# Fitting a minibinder to the helical face of CbpM

A lone phenylalanine marked one end of the binding site on CbpM, the chaperone modulatory protein from Brachymonas. It was the only aromatic residue in a mostly helical stripe of leucines, methionines and other uncharged side chains, bordered by acids and arginines.

The target sequence: MASLHTTVSVPADLTELLSDHSMTLEELARACRMAPDWVSARVQEGVLSITQISGDPRVLADDLGTWRFSCTTAIRARRLADLEQMFDADPQLAAMTVDLMEEVAELRRRLAML

The starting minibinder, 77 residues long: QMTFKELFIILIEEYYELMEKAEGEGDKEAKRPFASFFLAFFKKFIKNKGKDDDDDDDEEEEESVRRRWRRRRRRRR

Co-folded model of the target and the binder:
């Protein structure tokens, strides 16, 4: 069973992909150990955000191959996938849990600077 | 074996404790709706597995709290 600190940390394989590169949908799915359809579903649900590479809005809406995912979104997606895999969690609940983890991590950072 | 419910409760408790330390007593009233929102949200998902009669008007309150949650996250910048 993965612990809370394992869920928060950045996995080593994800670190290699985050060196100022945006990830494709298939790359993110592989990093999360999920099917590509899982990633697209979470984008459609508003849980994950994409980075538009083209200025054409029609390309963004219709072509999954043009979707790109930022470093921050990739970390969020991996945490989300871990929760769903570990606990069979509902996607909306998992997303709220990740939001809470991000808030806790931020507060810890602020308190550590005092 | 830790359950998801236990994990979620631990996170909520830690969040509330850290908020008190970071922002002081004065923000405690502003924080209470967010803690209640997370617990209510979790309870709603547990209830979808077993039905409960107590959730009829919470949807409006949840949306209002959700908007305040998003606004609070922006203010922390």
């Amino acid at each position: 069973m993965a612990s809370l600190h394992t869920t928060v940390s950045v996995p080593a394989d994800l670190t290699e992909l985050l060196s100022d590169h945006s990830m494709t949908l298939e790359e993110l799915a592989r990093a999360c150990r999920m099917a590509p359809d899982w990633v697209s579903a979470r984008v459609q649900e508003g849980v994950l955000s994409i980075t538009q590479i083209s200025g054409d809005p029609r390309v963004l809406a219709d072509d999954l191959g043009t979707w790109r995912f930022s470093c921050t979104t990739a970390i969020r997606a991996r945490r989300l996938a871990d929760l769903e895999q570990m606990f069979d969690a509902d996607p909306q609940l998992a997303a709220m849990t990740v939001d809470l983890m991000e808030e806790v991590a931020e507060l810890r950072r602020r308190l550590a600077m005092l | 074996q830790m359950t998801f419910k236990e994990l979620f409760i631990i996170l909520i408790e830690e969040y509330y404790e850290l908020m008190e330390k970071a922002e002081g007593e004065g923000d405690k009233e502003a924080k209470r709706p967010f803690a209640s929102f997370f617990l209510a949200f979790f309870k709603k998902f547990i209830k979808n597995k077993g039905k409960d009669d107590d959730d009829d008007d919470d949807e409006e309150e949840e949306e209002s709290v959700r908007r305040r949650w998003r606004r609070r996250r922006r203010r922390r910048r």

Every structure and effect described here came from computer prediction of the interface, and none was measured.

The binder's helix 1 ran along the stripe from the target's Phe87 to its Leu111, while helix 2 lay against Leu93 and Met96. Below, residues numbered 83 or higher belong to the target, and lower numbers to the binder unless stated otherwise. Each candidate was built from the parent, the best design at that point, and compared with it.

## The two helices along the stripe

With isoleucine 12 to methionine and phenylalanine 38 to glutamine, the binder was expected to bind about as tightly as the parent. On helix 2, Gln38 kept Met96 but gave up Leu100. On helix 1, Met12 settled against that same leucine, which Ile12 had only grazed, so one change may have offset the other. The parent stayed.

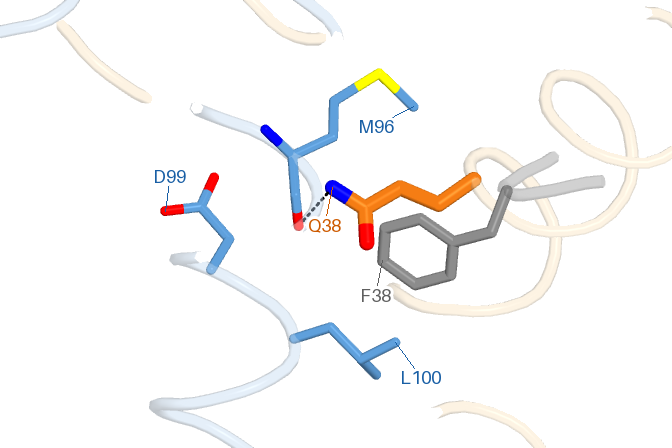
Phenylalanine 38 to glutamine beside Met96, Asp99 and Leu100, with the old side chain gray, the new one orange and target residues blue. Only one of the repeated predictions is pictured each time, with dashes for its possible hydrogen bonds; the text counts only contacts that most of the models share.

Mutating leucine 7 to tyrosine and leucine 11 to phenylalanine was expected to lower affinity. Tyr7 added Leu83 to its contact with Phe87, and Phe11 still lay on Leu100 and Met101, although Phe45 lost Asp90. These contacts did not explain the drop, but a polar hydroxyl in greasy surroundings, or crowding between the new rings, might have contributed.

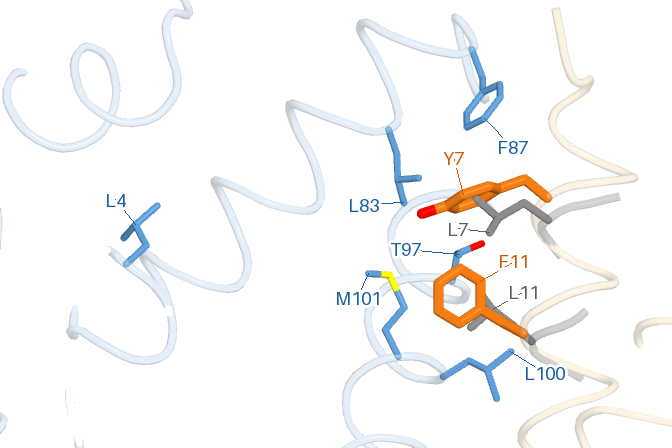
Leucine 7 to tyrosine and leucine 11 to phenylalanine, near Leu83, Phe87, Leu100 and Met101.

The candidate with glutamate 14 to phenylalanine and phenylalanine 45 to tryptophan was, by the model's reckoning, a far weaker binder. Glu14 had touched Val104 and formed a salt bridge with Arg108, which no phenylalanine can do. Phe45 had rested on Asp90, Gln92 and Leu93. The candidate could not be placed reliably, leaving lost charge and added bulk both as possible causes.

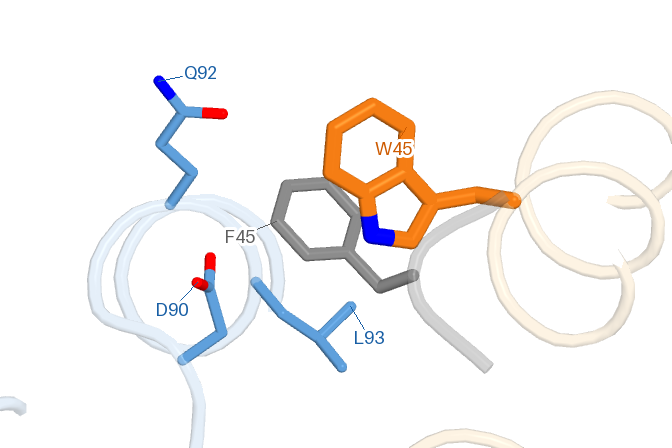
Phenylalanine 45 to tryptophan, with the variant laid onto the parent's pose beside Asp90, Gln92 and Leu93.

## Around the binder's Tyr15

Against the parent, phenylalanine 8 to alanine with tyrosine 15 to aspartate lowered predicted affinity. Phe8 had covered Leu93 and Thr97, and Tyr15 had spanned Leu100, Glu103 and Leu107. The new pose was uncertain, but both mutations removed large rings, and an aspartate would presumably have been repelled by Glu103.

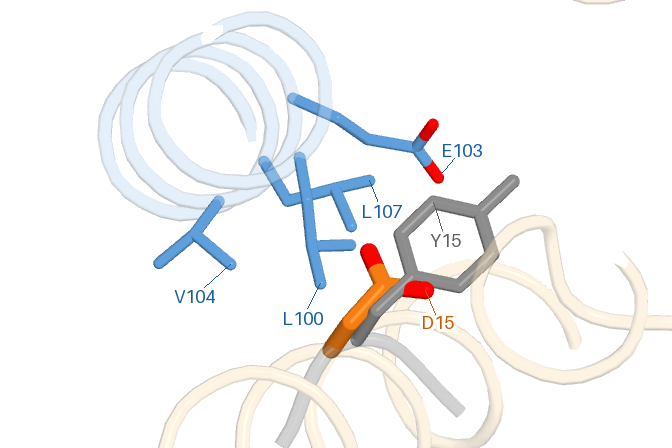
Tyrosine 15 to aspartate among Leu100, Glu103, Val104 and Leu107.

With methionine 2 to leucine, tyrosine 15 to alanine, phenylalanine 45 to tryptophan and arginine 76 to glycine, the binder was expected to bind much less tightly. Met2 had only brushed Phe87, whereas Arg76 had paired with Glu103. No dependable pose emerged. Changes at 15 and 45 had each featured in an earlier loss, making them suspects, though neither was tested alone.

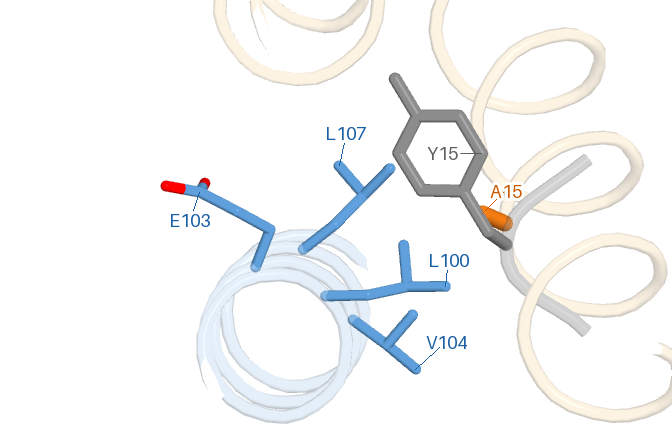
Tyrosine 15 to alanine, facing Leu100, Glu103, Val104 and Leu107.

Combining tyrosine 15 to phenylalanine, leucine 18 to isoleucine, phenylalanine 38 to isoleucine and arginine 73 to glutamine was expected to lower affinity sharply. Leu18 had fitted among Val104, Leu107 and Leu111, and Arg73 had bridged to Glu102 and Glu103. With the pose again in doubt, the cause stayed open. Mild-looking changes may have added up: a missing hydroxyl, a lost charge, and isoleucines whose branching near the backbone alters packing.

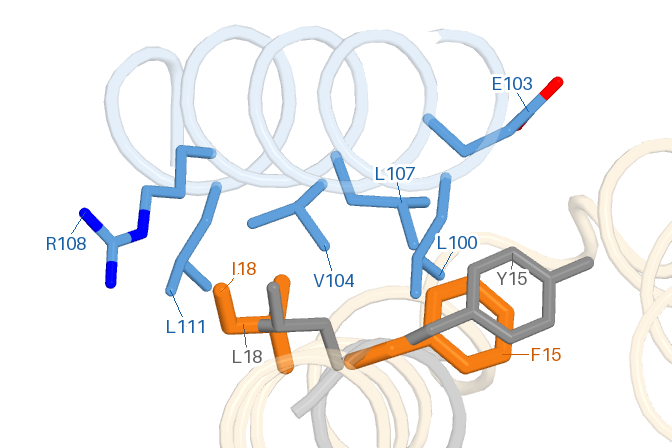
Tyrosine 15 to phenylalanine and leucine 18 to isoleucine, along Leu100, Glu103, Val104, Leu107 and Leu111.

## The hydrophobic core and its margins

The candidate carrying phenylalanine 8 to leucine and phenylalanine 41 to glutamine was modelled as about as good a binder as the parent. Leu8 held Thr97 but no longer reached Leu93. Phe41 had lain across Gln92, Leu93 and Met96, while Gln41 merely skimmed Met96. Neither ring appeared essential, though new contacts may have compensated: Phe34 met Asp99 and Leu100, and Glu29 paired with Arg110.

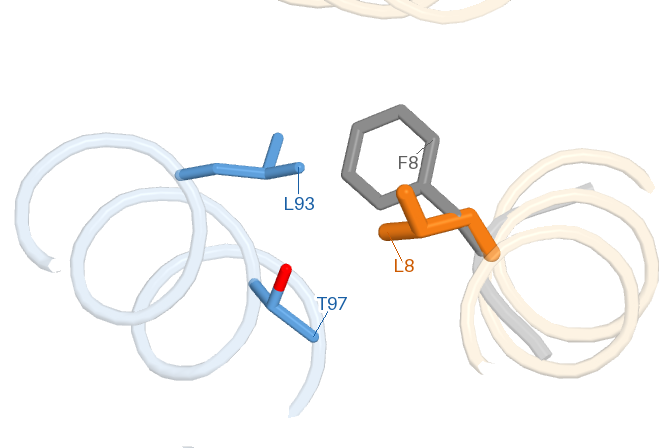
Phenylalanine 8 to leucine next to Leu93 and Thr97.

Taken together, leucine 11 to isoleucine, methionine 19 to glutamine, lysine 21 to methionine and phenylalanine 45 to tyrosine kept predicted affinity near baseline. Ile11 still met Leu100 and Met101, Gln19 still met Leu107, and Met21 still met Leu111. Tyr45 retained Asp90 and Leu93 but released Gln92. Side chains of similar size seemed able to do much the same work.

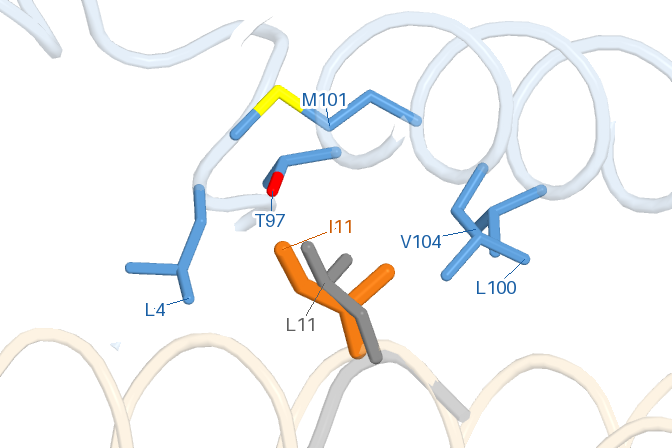
Leucine 11 to isoleucine among Thr97, Leu100, Met101 and Val104.

With phenylalanine 4 to tryptophan and phenylalanine 42 to tyrosine, the binder was expected to bind roughly as tightly as before. Trp4 kept Phe87, Ala89, Leu93 and Thr97 and extended to Leu83 and Ala94, while Tyr42 slipped off Leu93. A broader footprint at the start of helix 1 brought no net gain in this pairing.

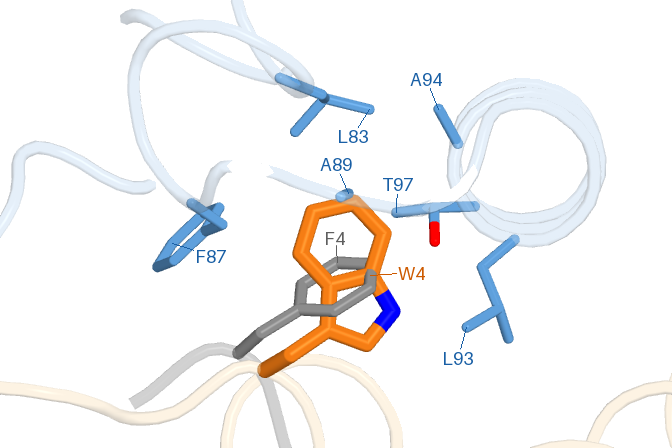
Phenylalanine 4 to tryptophan, surrounded by Leu83, Phe87, Ala89, Leu93, Ala94 and Thr97.

Mutating lysine 21 to glutamine and arginine 76 to tyrosine was expected to leave affinity essentially intact. Gln21 leaned on Leu111 as the lysine had. Tyr76 made no lasting contact, removing both the attraction to Glu103 and an unfavorable approach to Arg110, which now paired with Glu29. These electrostatic changes may have cancelled.

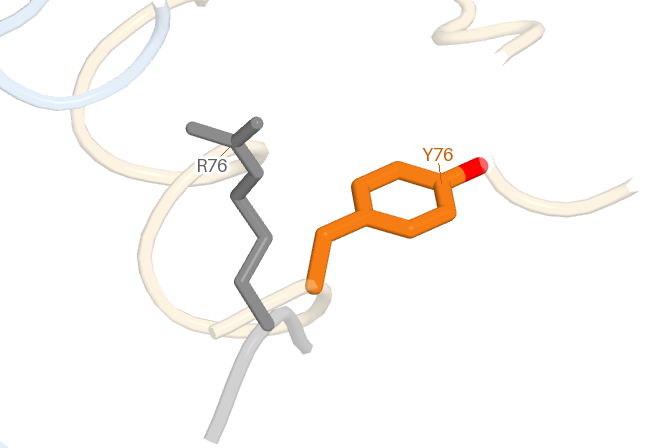
Arginine 76 to tyrosine, with the old binder laid onto the new pose and no target residue close enough to draw.

The candidate with methionine 2 to proline, phenylalanine 4 to threonine, leucine 7 to alanine and lysine 21 to arginine was computed to be a weaker binder. Its placement was unreliable. Since Phe4 and Leu7 had both pressed on Phe87, shrinking them together probably left that end of the stripe poorly covered, though the other mutations could not be cleared.

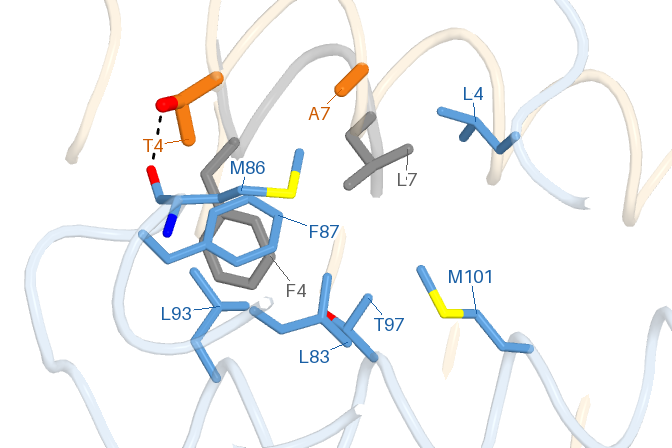
Phenylalanine 4 to threonine and leucine 7 to alanine, near Leu83, Phe87, Leu93 and Thr97.

Relative to the parent, leucine 11 to phenylalanine with isoleucine 12 to tyrosine held predicted affinity about level. Phe11 kept Leu100 and Met101, and Tyr12, like the isoleucine, hardly reached Leu100. Elsewhere, Met19 left Leu107 and Arg72 paired with Glu103. Tolerance of Phe11 here suggested that its earlier setback involved Tyr7, alone or in combination. The starting design remained the parent.

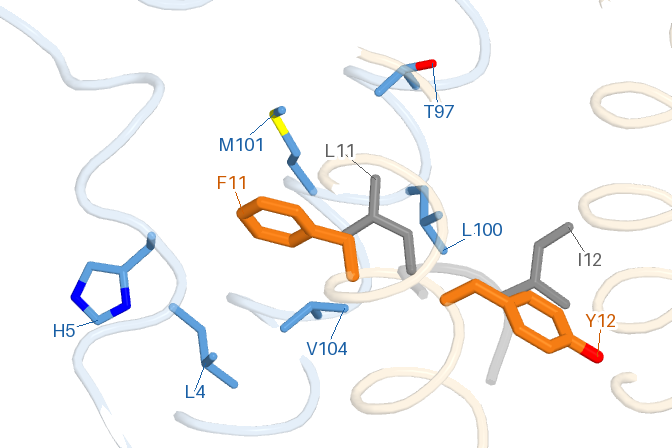
Leucine 11 to phenylalanine and isoleucine 12 to tyrosine, beside Thr97, Leu100, Met101 and Val104.

## Helix 2 and the ends of the stripe

With phenylalanine 34 to threonine and phenylalanine 42 to tryptophan, the binder was expected to bind more tightly. Loop position 34 had no stable target contact before or after. Trp42 sat on Leu93 as Phe42 had, perhaps covering it more fully. Phe38 picked up Asp99, and Arg76 lost its bridge to Glu103. The contacts offered no clear explanation, but this candidate became the parent.

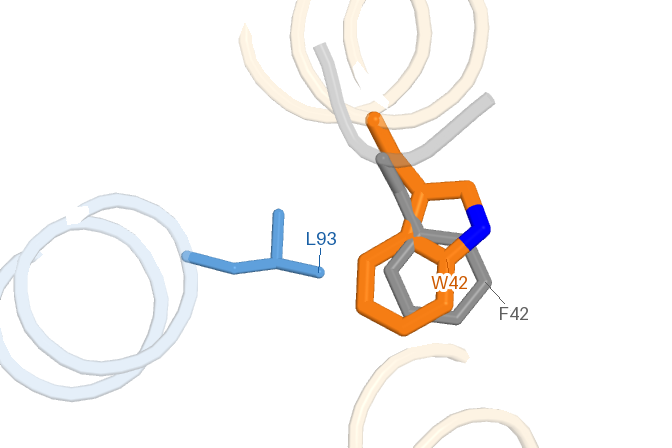
Phenylalanine 42 to tryptophan beside Leu93.

Mutating leucine 18 to valine and arginine 73 to histidine was expected to reduce affinity. The shorter Val18 kept Leu107 and Arg108 but lost Val104 and Leu111. His73 offered a hydrogen bond to Glu103 in place of salt bridges to Glu102 and Glu103. Either loss could have mattered, and the parent was retained.

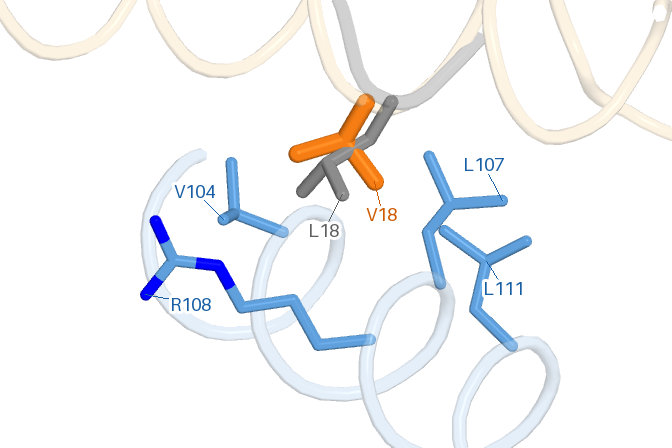
Leucine 18 to valine, facing Val104, Leu107, Arg108 and Leu111.

The candidate with threonine 3 to serine, leucine 7 to phenylalanine, aspartate 27 to glutamate and isoleucine 46 to methionine was, by the model's reckoning, a stronger binder. Phe7 reached beyond Phe87 to Leu83, Thr97 and Met101, a plausible source of the gain, and it lacked the earlier tyrosine's hydroxyl. Ser3 still only brushed Phe87, Met46 began to graze Leu93, and Glu27 loosened the aspartate's salt bridge with Arg110 to a glancing contact. All four mutations were carried forward.

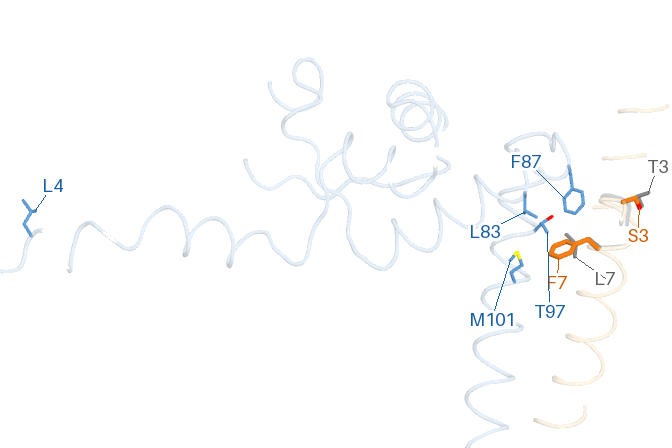
Leucine 7 to phenylalanine and threonine 3 to serine, near Leu83, Phe87, Thr97 and Met101.

With that new parent as the baseline, phenylalanine 4 to leucine and phenylalanine 41 to arginine raised predicted affinity greatly. Leu4 gave up Ala89 but held Phe87, Leu93 and Thr97. Arg41 left Leu93, stayed against Met96 and formed a salt bridge with Asp99, while Phe45 gained Met96 and Met46 settled onto Leu93. Arginine probably suited this border, with its hydrocarbon stem on the methionine and its charged tip at the acid. The two mutations shared the credit, and both were kept.

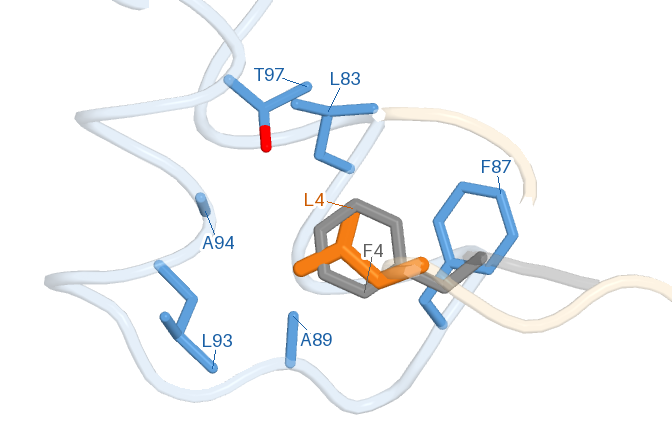
Phenylalanine 4 to leucine among Phe87, Ala89, Leu93 and Thr97.

With arginine 32 to tryptophan, arginine 41 to tyrosine, tryptophan 42 to valine and phenylalanine 45 to valine, the binder was expected to bind far less tightly. Arg32 had bridged to Glu103 and touched Leu107, but Trp32 made no lasting contact. Tyr41 lay on Leu93 and Met96 without the bridge to Asp99. Neither valine held the target, and the pose shifted, probably because charge pairing and helix 2 packing were lost together.

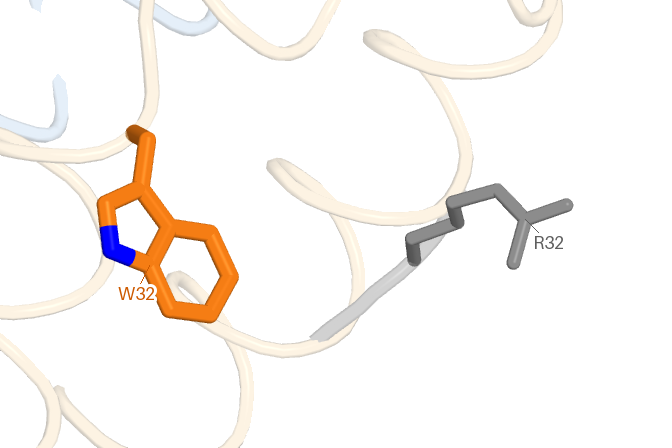
Arginine 32 to tryptophan, with the old binder laid onto the new pose and no target residue near enough to draw.

## What the CbpM surface asked for

The best design was the parent that introduced Leu4 and Arg41. It had a confidently modelled interface and was predicted to bind far better than the start.

Its sequence: QMSLKEFFIILIEEYYELMEKAEGEGEKEAKRPTASFFLARWKKFMKNKGKDDDDDDDEEEEESVRRRWRRRRRRRR

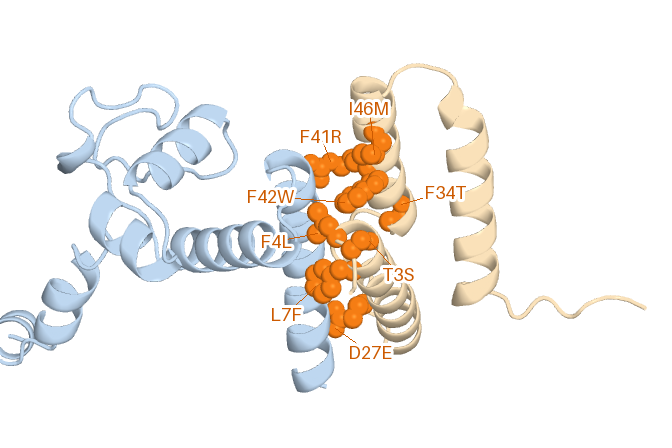
The final complex, with the target pale blue, the binder pale orange and side chains that differ from the start as orange spheres.

The predictions favored continuous hydrophobic cover from helix 1: leucine at 4 and phenylalanine at 7 against Phe87, sizeable nonpolar residues at 8 and 11 around Thr97 to Met101, and Tyr15 and Leu18 over Val104 and Leu107. On helix 2, they favored tryptophan at 42 and a phenylalanine-sized ring at 45 over Leu93. At the borders, the best design matched charges, with Arg41 at Asp99, Arg32 at Glu103, Glu14 at Arg108, Glu27 at Arg110 and Lys49 at Asp90. Positions 12, 19, 21 and 76 appeared forgiving.

Because mutations always came in groups, the warnings were tentative. The predictions disfavored candidates that replaced Tyr15 or Glu14, put a β-branched residue at 18 while removing Arg73, placed tryptophan at 45, or left only small side chains facing Phe87 or Leu93.